# A nanobody interface with a CopG-family protein

## The starting complex

The starting design was a nanobody of 117 residues directed at a CopG-family ribbon-helix-helix protein from Actinomycetota, possibly represented here by a single domain.

Target sequence: MAGSKQFSVRVATPVFAALERRAREAGESRTALVERYIDEGLRLDAHPRIWFREAGAARRPAILGTRLDVWQVIETIRQNNNSVVEAAEYLEVPLGHVEACVGYYVEYKDEIDEWTAREQEAAEQAETAWRRSHELFA

Starting nanobody: EVQLVESGGGLVQTGGSLRLSCTASGSLTSLNRLGWYRQVPGTQYELVAGITLVGRKFYEDSVKGRFTISRDNAKNTLYLQMNSLKPEDTGMYYCAGYDEWENEYSWGQGTQVTVSS

Folding the sequences together gives this model.
């Protein structure tokens, strides 16, 4: 892991108050929230079709304006012969949306692969629960 | 809410085939999980086959190799191809889906499959 660097910034008083309020609401330290804002802001500059949505306790990258997470698009490519074109057809989204996910994935591969593994495990657990819940039709 | 309608059930002899269809009133890609369930007489409901949004497929062990689940997103239709049918496959078959964004389940009314000896 690379080291870290400390620096200082001066912000307007209302901005600082808003930051403190948001940190309390989110249950994060002010420092953690600032680090996340800087990181996500830089990622959005580089990947303007991507945004970060909250899903339960986590934030995950998704295609802006859609219900598709980056990990879902990448896995769809894998399930469609590693073809960006076939994935776009399958998901019924523009090719450019899928290409944007690939661009993000190239830079954040390990992070997205962790999302994929986590979601696959969660899907297996939900499938078990879903089997039990079908008793509602008894 | 997405509405699901099954079709294709019927009476068939052992060794025969049937293809079930499930047409959705909305986009299938709005459902994170889709599946076919059945109630075999004297048992609880069981998942027969499932398919995720990304296209990964799951099968109950007793149907693996004989049943194939598939989806056609353009037609908003889920399919279950059932080959080499056995009397123990007899039951009411239901199409179901889960919308994770709305936290909402959708279930069809079911279609009867009867496999005679």
């Amino acid at each position: 892991m690379a080291g870290s660097k400390q620096f200082s910034v001066r912000v307007a008083t209302p901005v600082f108050a808003a930051l403190e309020r948001r940190a309390r609401e989110a249950g994060e330290s002010r420092t953690a929230l600032v680090e996340r804002y800087i990181d996500e802001g830089l990622r959005l500059d580089a990947h303007p079709r991507i945004w970060f949505r909250e899903a339960g306790a986590a934030r995950r990258p998704a295609i802006l304006g859609t219900r598709l997470d980056v990990w879902q698009v990448i896995e769809t490519i894998r399930q469609n012969n590693n073809s960006v074109v076939e994935a776009a057809e399958y998901l019924e989204v523009p090719l450019g949306h899928v290409e944007a996910c690939v661009g993000y994935y190239v830079e954040y591969k390990d992070e997205i692969d962790e999302w994929t593994a986590r979601e696959q495990e969660a899907a297996e657990q939900a499938e078990t629960a879903w089997r039990r819940s079908h008793e509602l039709f008894a | 809410e997405v509405q699901l309608v099954e079709s294709g059930g019927g009476l068939v002899q052992t060794g025969g085939s049937l293809r079930l269809s499930c047409t959705a009133s909305g986009s299938l890609t709005s459902l994170n999980r889709l599946g076919w369930y059945r109630q075999v007489p004297g048992t609880q409901y069981e998942l027969v086959a499932g398919i995720t949004l990304v296209g990964r497929k799951f099968y109950e062990d007793s149907v693996k190799g004989r049943f194939t689940i598939s989806r056609d997103n353009a037609k908003n239709t889920l399919y279950l191809q059932m080959n080499s049918l056995k009397p123990e496959d007899t039951g009411m078959y239901y199409c179901a889906g889960y919308d994770e964004w709305e936290n909402e389940y959708s279930w069809g009314q079911g279609t009867q499959v009867t496999v005679s000896s």

All structures and outcomes below were computed by a structural model and, though plausible, have not been verified experimentally. Residues are numbered sequentially along each chain, without an antibody numbering scheme.

The nanobody's CDR2 lay against the target's Gln72, Glu75 and Tyr90, while its CDR3 reached the target's Arg53 and Arg67. Near the target's C-terminus, Trp130 met the binder's Arg33 and Tyr37, and His134 and Phe137 rested on the framework. Each variant carried one or more swaps in the binder and was compared with the current lead, initially this design.

## The loops facing target Gln72 and Arg67

The first variant was S30Q/V54H. In CDR1, Ser30 had grazed the target's Arg67, and in CDR2, Val54 had rested against the target's Gln72 and Glu75. Predicted binding was much weaker. The model could not place the variant reliably, so its contacts gave no explanation. Histidine may have been too bulky for the valine's site, but either swap could have been responsible.

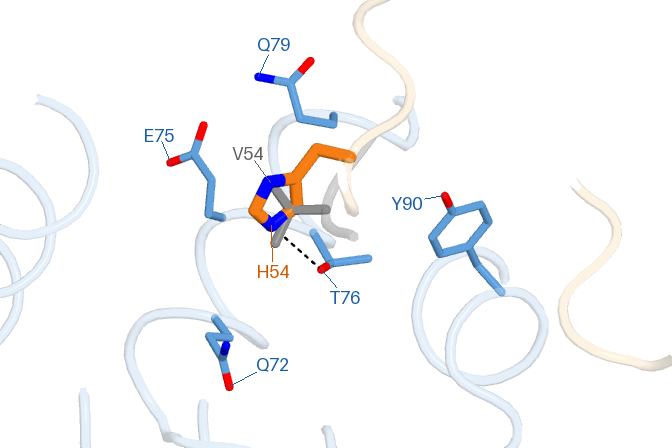
The V54H swap near target Gln72, Glu75 and Tyr90, with the old side chain in gray, the new one in orange and target residues in blue. Dashes in these pictures mark polar contacts in a single prediction; some don't hold up in repeat predictions, and the text doesn't count them.

W101Y altered a CDR3 tryptophan that lay against the target's Arg53 and Arg67. This variant scored far below the current lead and had no dependable binding mode. Arginines often stack on aromatic rings, and in this setting the smaller tyrosine may have offered too little surface.

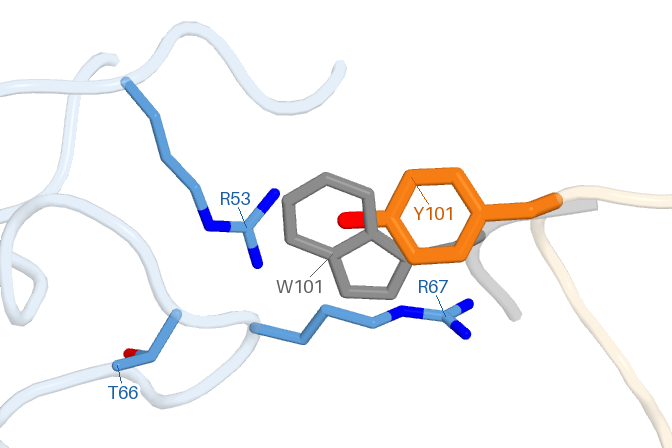
W101Y laid onto the earlier design's pose, beside target Arg53 and Arg67.

W101Q replaced the same arginine-facing tryptophan with a flexible amide. Predicted binding was sharply reduced, and the placement was again uncertain. Together, the two swaps suggested that the starting design relied on its broad indole ring.

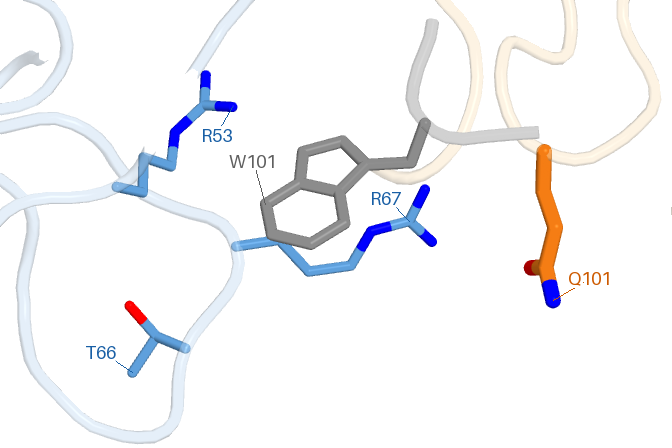
W101Q laid onto the earlier design's pose, with target Arg53, Thr66 and Arg67.

S30I put a branched hydrophobic residue where serine had brushed the target's Arg67. It was expected to be a far weaker binder. No trustworthy structure emerged, although branching so near the backbone might have strained CDR1.

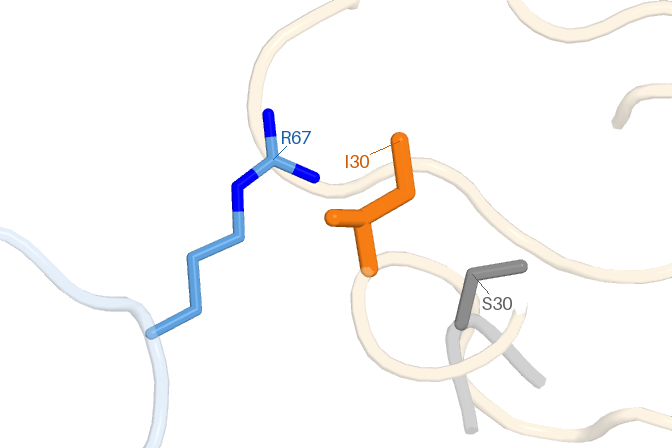
The S30I swap next to target Arg67.

## The surfaces around target Tyr90 and Trp130

G55L added a side chain to CDR2, where glycine had only skimmed the target's Tyr90. Predicted binding was improved, and the variant became the current lead. Leu55 settled against the target's Gln79 and Tyr90, probably covering ring surface that glycine had left exposed.

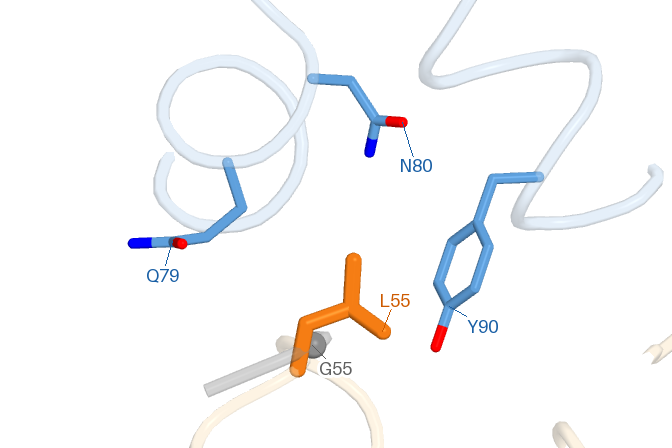
The G55L swap among target Gln79, Asn80 and Tyr90.

Next came S30M/N32D/Y105S. In CDR1, Ser30 and Asn32 had lightly touched the target's Arg67 and Gln72, respectively, while Tyr105 of CDR3 had leaned on the target's Trp130. The combination scored above the current lead and replaced it. Met30 lay against Arg67, Asp32 remained marginal at Gln72, and Ser105 made no lasting contact. Unbranched methionine may have followed the arginine's aliphatic stem better than the earlier substitutes, but its contribution was not isolated.

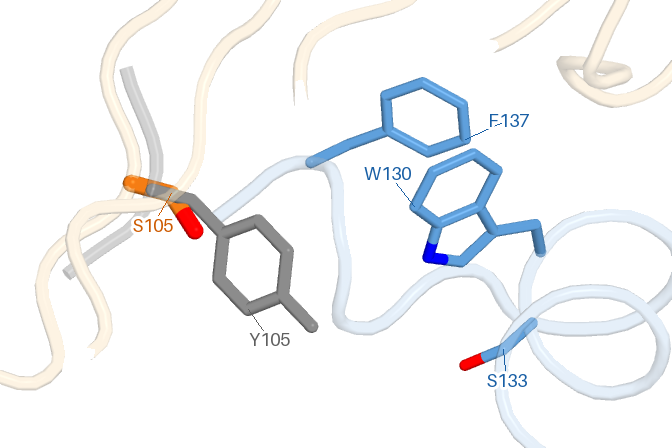
The Y105S swap near target Trp130, Ser133 and Phe137.

F58Y/Y59I/D99E involved CDR2 and CDR3. The binder's Phe58 had rested on the target's Glu127, Tyr59 had grazed Arg131, and Asp99 had formed a salt bridge with Arg67. Predicted binding was essentially unchanged, so the current lead was kept. Tyr58 added a hydrogen bond to the target's Arg131, but Ile59 and Glu99 had no persistent partners, and the bridge from binder Arg56 to target Glu124 disappeared. Gains and losses may have cancelled.

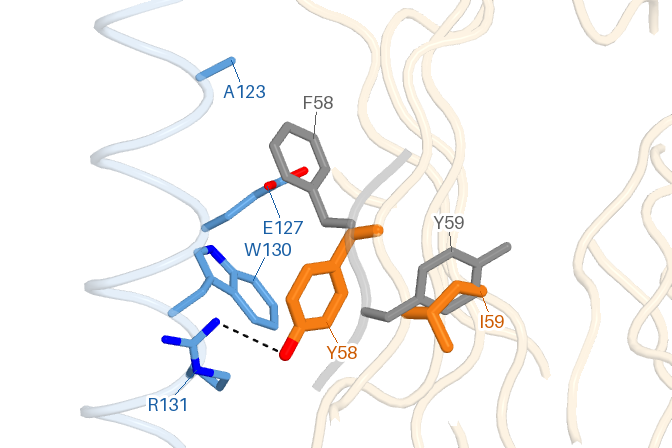
F58Y/Y59I beside target Glu127, Trp130 and Arg131.

L53N/L55F exchanged two CDR2 leucines. Leu53 had contacted the target's Leu91 and hydrogen-bonded through the backbone to Tyr90, and Leu55 had covered Gln79 and Tyr90. The pair was predicted to destabilize the complex severely, and no reliable arrangement was found. Asparagine may have given up a hydrophobic contact, or the rigid phenylalanine may have crowded the site.

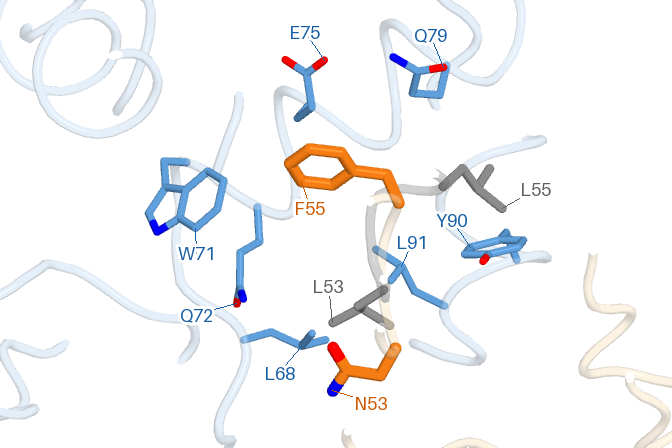
L53N/L55F near target Gln79, Tyr90 and Leu91.

## The target's arginine cluster and neighboring helices

W101Y/E102D returned to CDR3, where Trp101 still lay against the target's Arg53 and Arg67 and Glu102 just reached Arg67. Predicted binding was stronger, and this variant became the current lead. Tyr101 now contacted the target's Ala55, while Asp102 had no stable partner. New salt bridges joined binder Glu100 to target Arg53 and binder Asp32 to target Arg67. The bridge from binder Asp99 to Arg67 was lost, as was a hydrogen bond from binder Ser27 to target Glu92.

W101Y alone had fared badly in the starting design, so its effect apparently depended on context. Asp102, or earlier changes such as Asp32, may have let acidic side chains take over the arginines that tryptophan had covered.

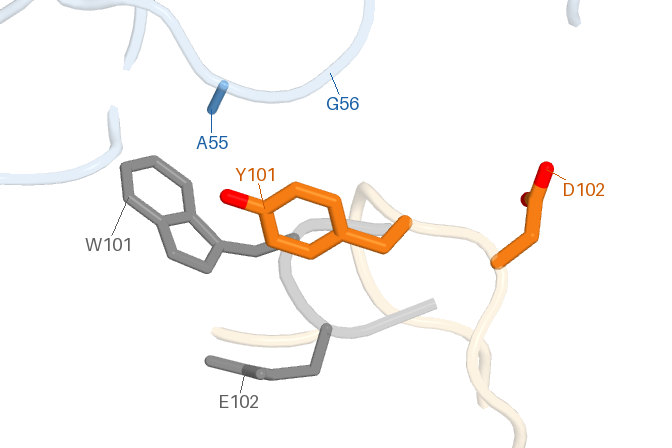
W101Y/E102D beside target Ala55 and Gly56, with the old binder laid onto the new pose.

In F58R/E100Y, the outgoing Phe58 had contacted the target's Glu127 and Trp130, and Glu100 had formed salt bridges with the target's Arg53, Arg60 and Arg67. Predicted binding was greatly reduced. The nanobody moved, with its Arg58 pairing with target Glu127 and its Tyr100 meeting target Ala123. Binder Asp99 and Tyr101 picked up Arg67, but binder Arg33 and Leu47 left Trp130. Disturbing both regions at once probably cost more than the new contacts returned.

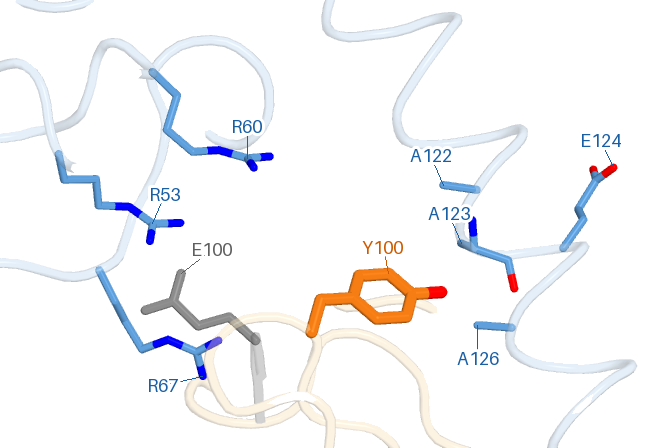
The E100Y swap with target Arg53, Arg60, Arg67 and Ala123.

G50H/R56G/Y59V lay entirely in CDR2. Gly50 had skimmed the target's Trp130, Arg56 had bridged to Glu124, and Tyr59 had brushed Arg131. The variant scored far below the current lead. His50 hydrogen-bonded to the target's Glu127, while Gly56 and Val59 held no contacts. The binder also changed position, taking its Leu55 from target Gln79 and Tyr90 to Trp71 and breaking its Arg71 hydrogen bond to Tyr90. Added bulk at position 50 or the missing charge at 56 may have displaced the loop.

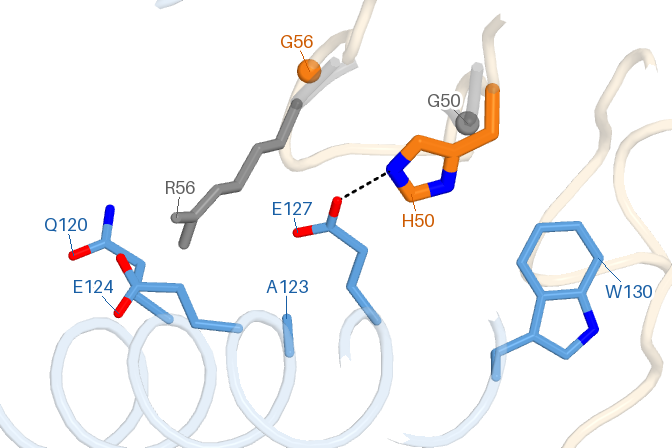
G50H/R56G near target Glu124, Glu127 and Trp130.

T29I/E100Y combined a swap at CDR1's Thr29, loosely adjacent to the target's Arg67, Tyr90, Leu91 and Glu92, with replacement of the arginine-binding Glu100. It was expected to be a much weaker binder. Ile29 met the target's Leu91, but Tyr100 found no consistent partner, and binder Val54 lost target Trp71. New bridges from binder Arg33 and Asp99, to target Glu127 and Arg67 respectively, apparently did not compensate.

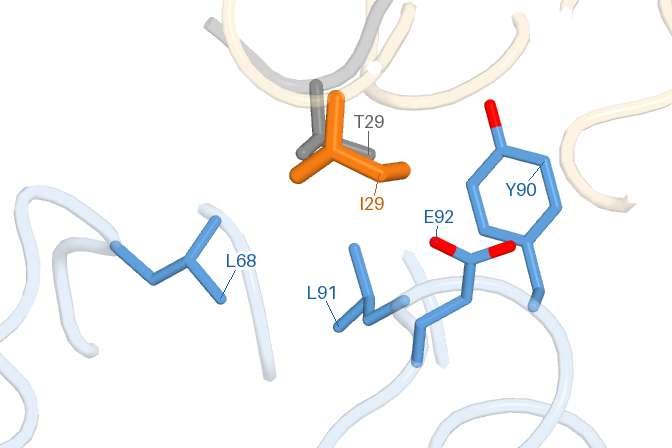
The T29I swap beside target Tyr90, Leu91 and Glu92.

R33Y/V54P changed CDR1's Arg33, which lay against the target's Ala126 and Trp130, and CDR2's Val54, which nestled among Trp71, Gln72 and Glu75. Predicted binding was far weaker, and the model settled on no clear placement. Proline may have distorted CDR2, or tyrosine may have fitted poorly against the tryptophan.

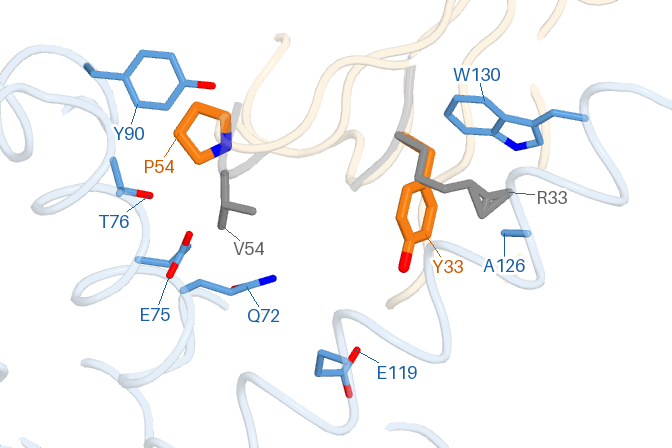
R33Y/V54P laid onto the earlier design's pose, near target Gln72, Glu75, Ala126 and Trp130.

F58R alone removed the ring that contacted the target's Glu127 and Trp130. Predicted binding was about the same, and the current lead stayed. Arg58 formed a salt bridge with target Glu124, and binder Arg56 paired with target Glu75. At the target's Trp130, the binder's Tyr98 and Trp107 gained contacts as Arg33 and Leu47 lost theirs, while binder Glu100 released target Arg60. The acidic helix seemed to accept arginine in a roughly even trade.

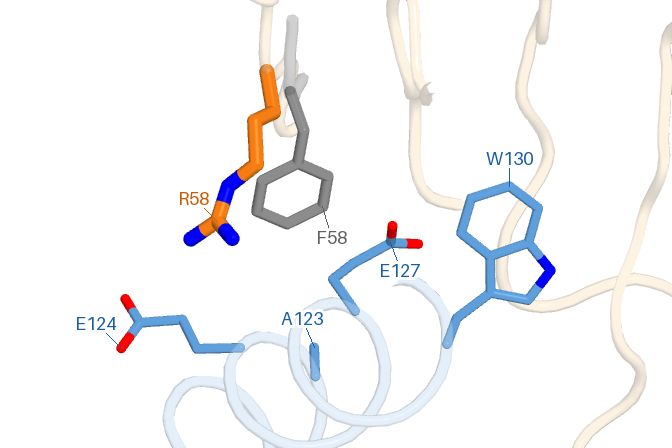
The F58R swap beside target Glu124, Glu127 and Trp130.

E100Y alone removed the carboxylate shared by the target's Arg53, Arg60 and Arg67. It was predicted to destabilize the complex. Tyr100 only grazed the target's Ala55 and Arg60. Binder Asp99 regained Arg67, and binder Ser27 and Asp32 hydrogen-bonded to target Glu92 and Gln72, but a neutral ring evidently could not replace the charge. The loss was smaller than in either double swap containing E100Y, suggesting that the accompanying swaps had added to it.

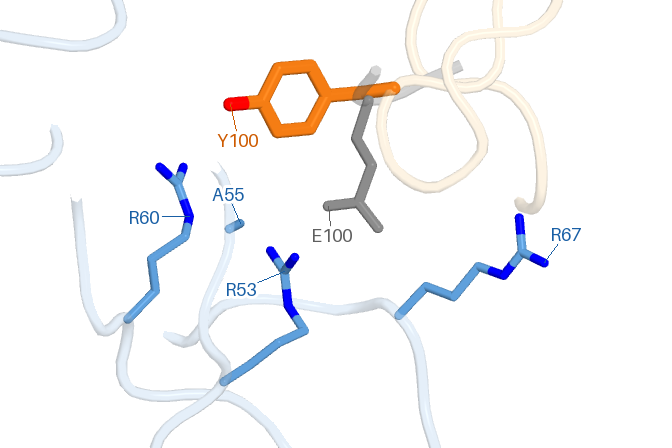
The E100Y swap among target Arg53, Ala55, Arg60 and Arg67.

## The final interface

The best design carried S30M/N32D/G55L/W101Y/E102D/Y105S. It scored far above the starting nanobody, although its predicted interface was only moderately confident.

Final nanobody: EVQLVESGGGLVQTGGSLRLSCTASGSLTMLDRLGWYRQVPGTQYELVAGITLVLRKFYEDSVKGRFTISRDNAKNTLYLQMNSLKPEDTGMYYCAGYDEYDNESSWGQGTQVTVSS

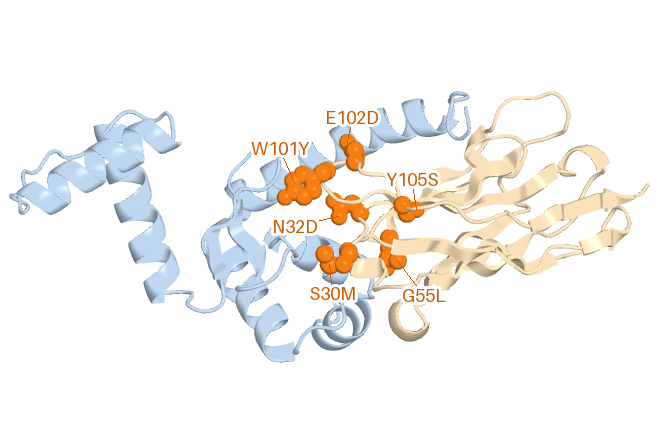
The final complex, with the target in pale blue, the binder in pale orange and side chains that differ from the start as orange spheres.

At the target's Arg53, Arg60 and Arg67, the predictions favored negative charge, chiefly from binder Glu100, with Asp32 and Met30 also engaging Arg67. Tyrosine at binder position 101 was favored only alongside other swaps; the starting design needed tryptophan there.

Around the target's Trp71, Gln79, Tyr90 and Leu91, the predictions favored aliphatic residues at binder positions 53 to 55, with Leu55 the one gain traced to a single swap. Binder Arg71 and Asn73 added hydrogen bonds to Tyr90. The target's Trp130 was covered by binder Arg33, Leu47 and Phe58, while binder Arg56 paired with target Glu124. Position 58 tolerated an aromatic ring or arginine.

The predictions argued against tyrosine at binder position 100 and, in the starting design, against isoleucine at 30 or glutamine at 101. They also disfavored variants that put polar, aromatic or proline residues into the 53 to 55 stretch, or combined bulk at 50 with loss of Arg56, although those swaps were never tested singly.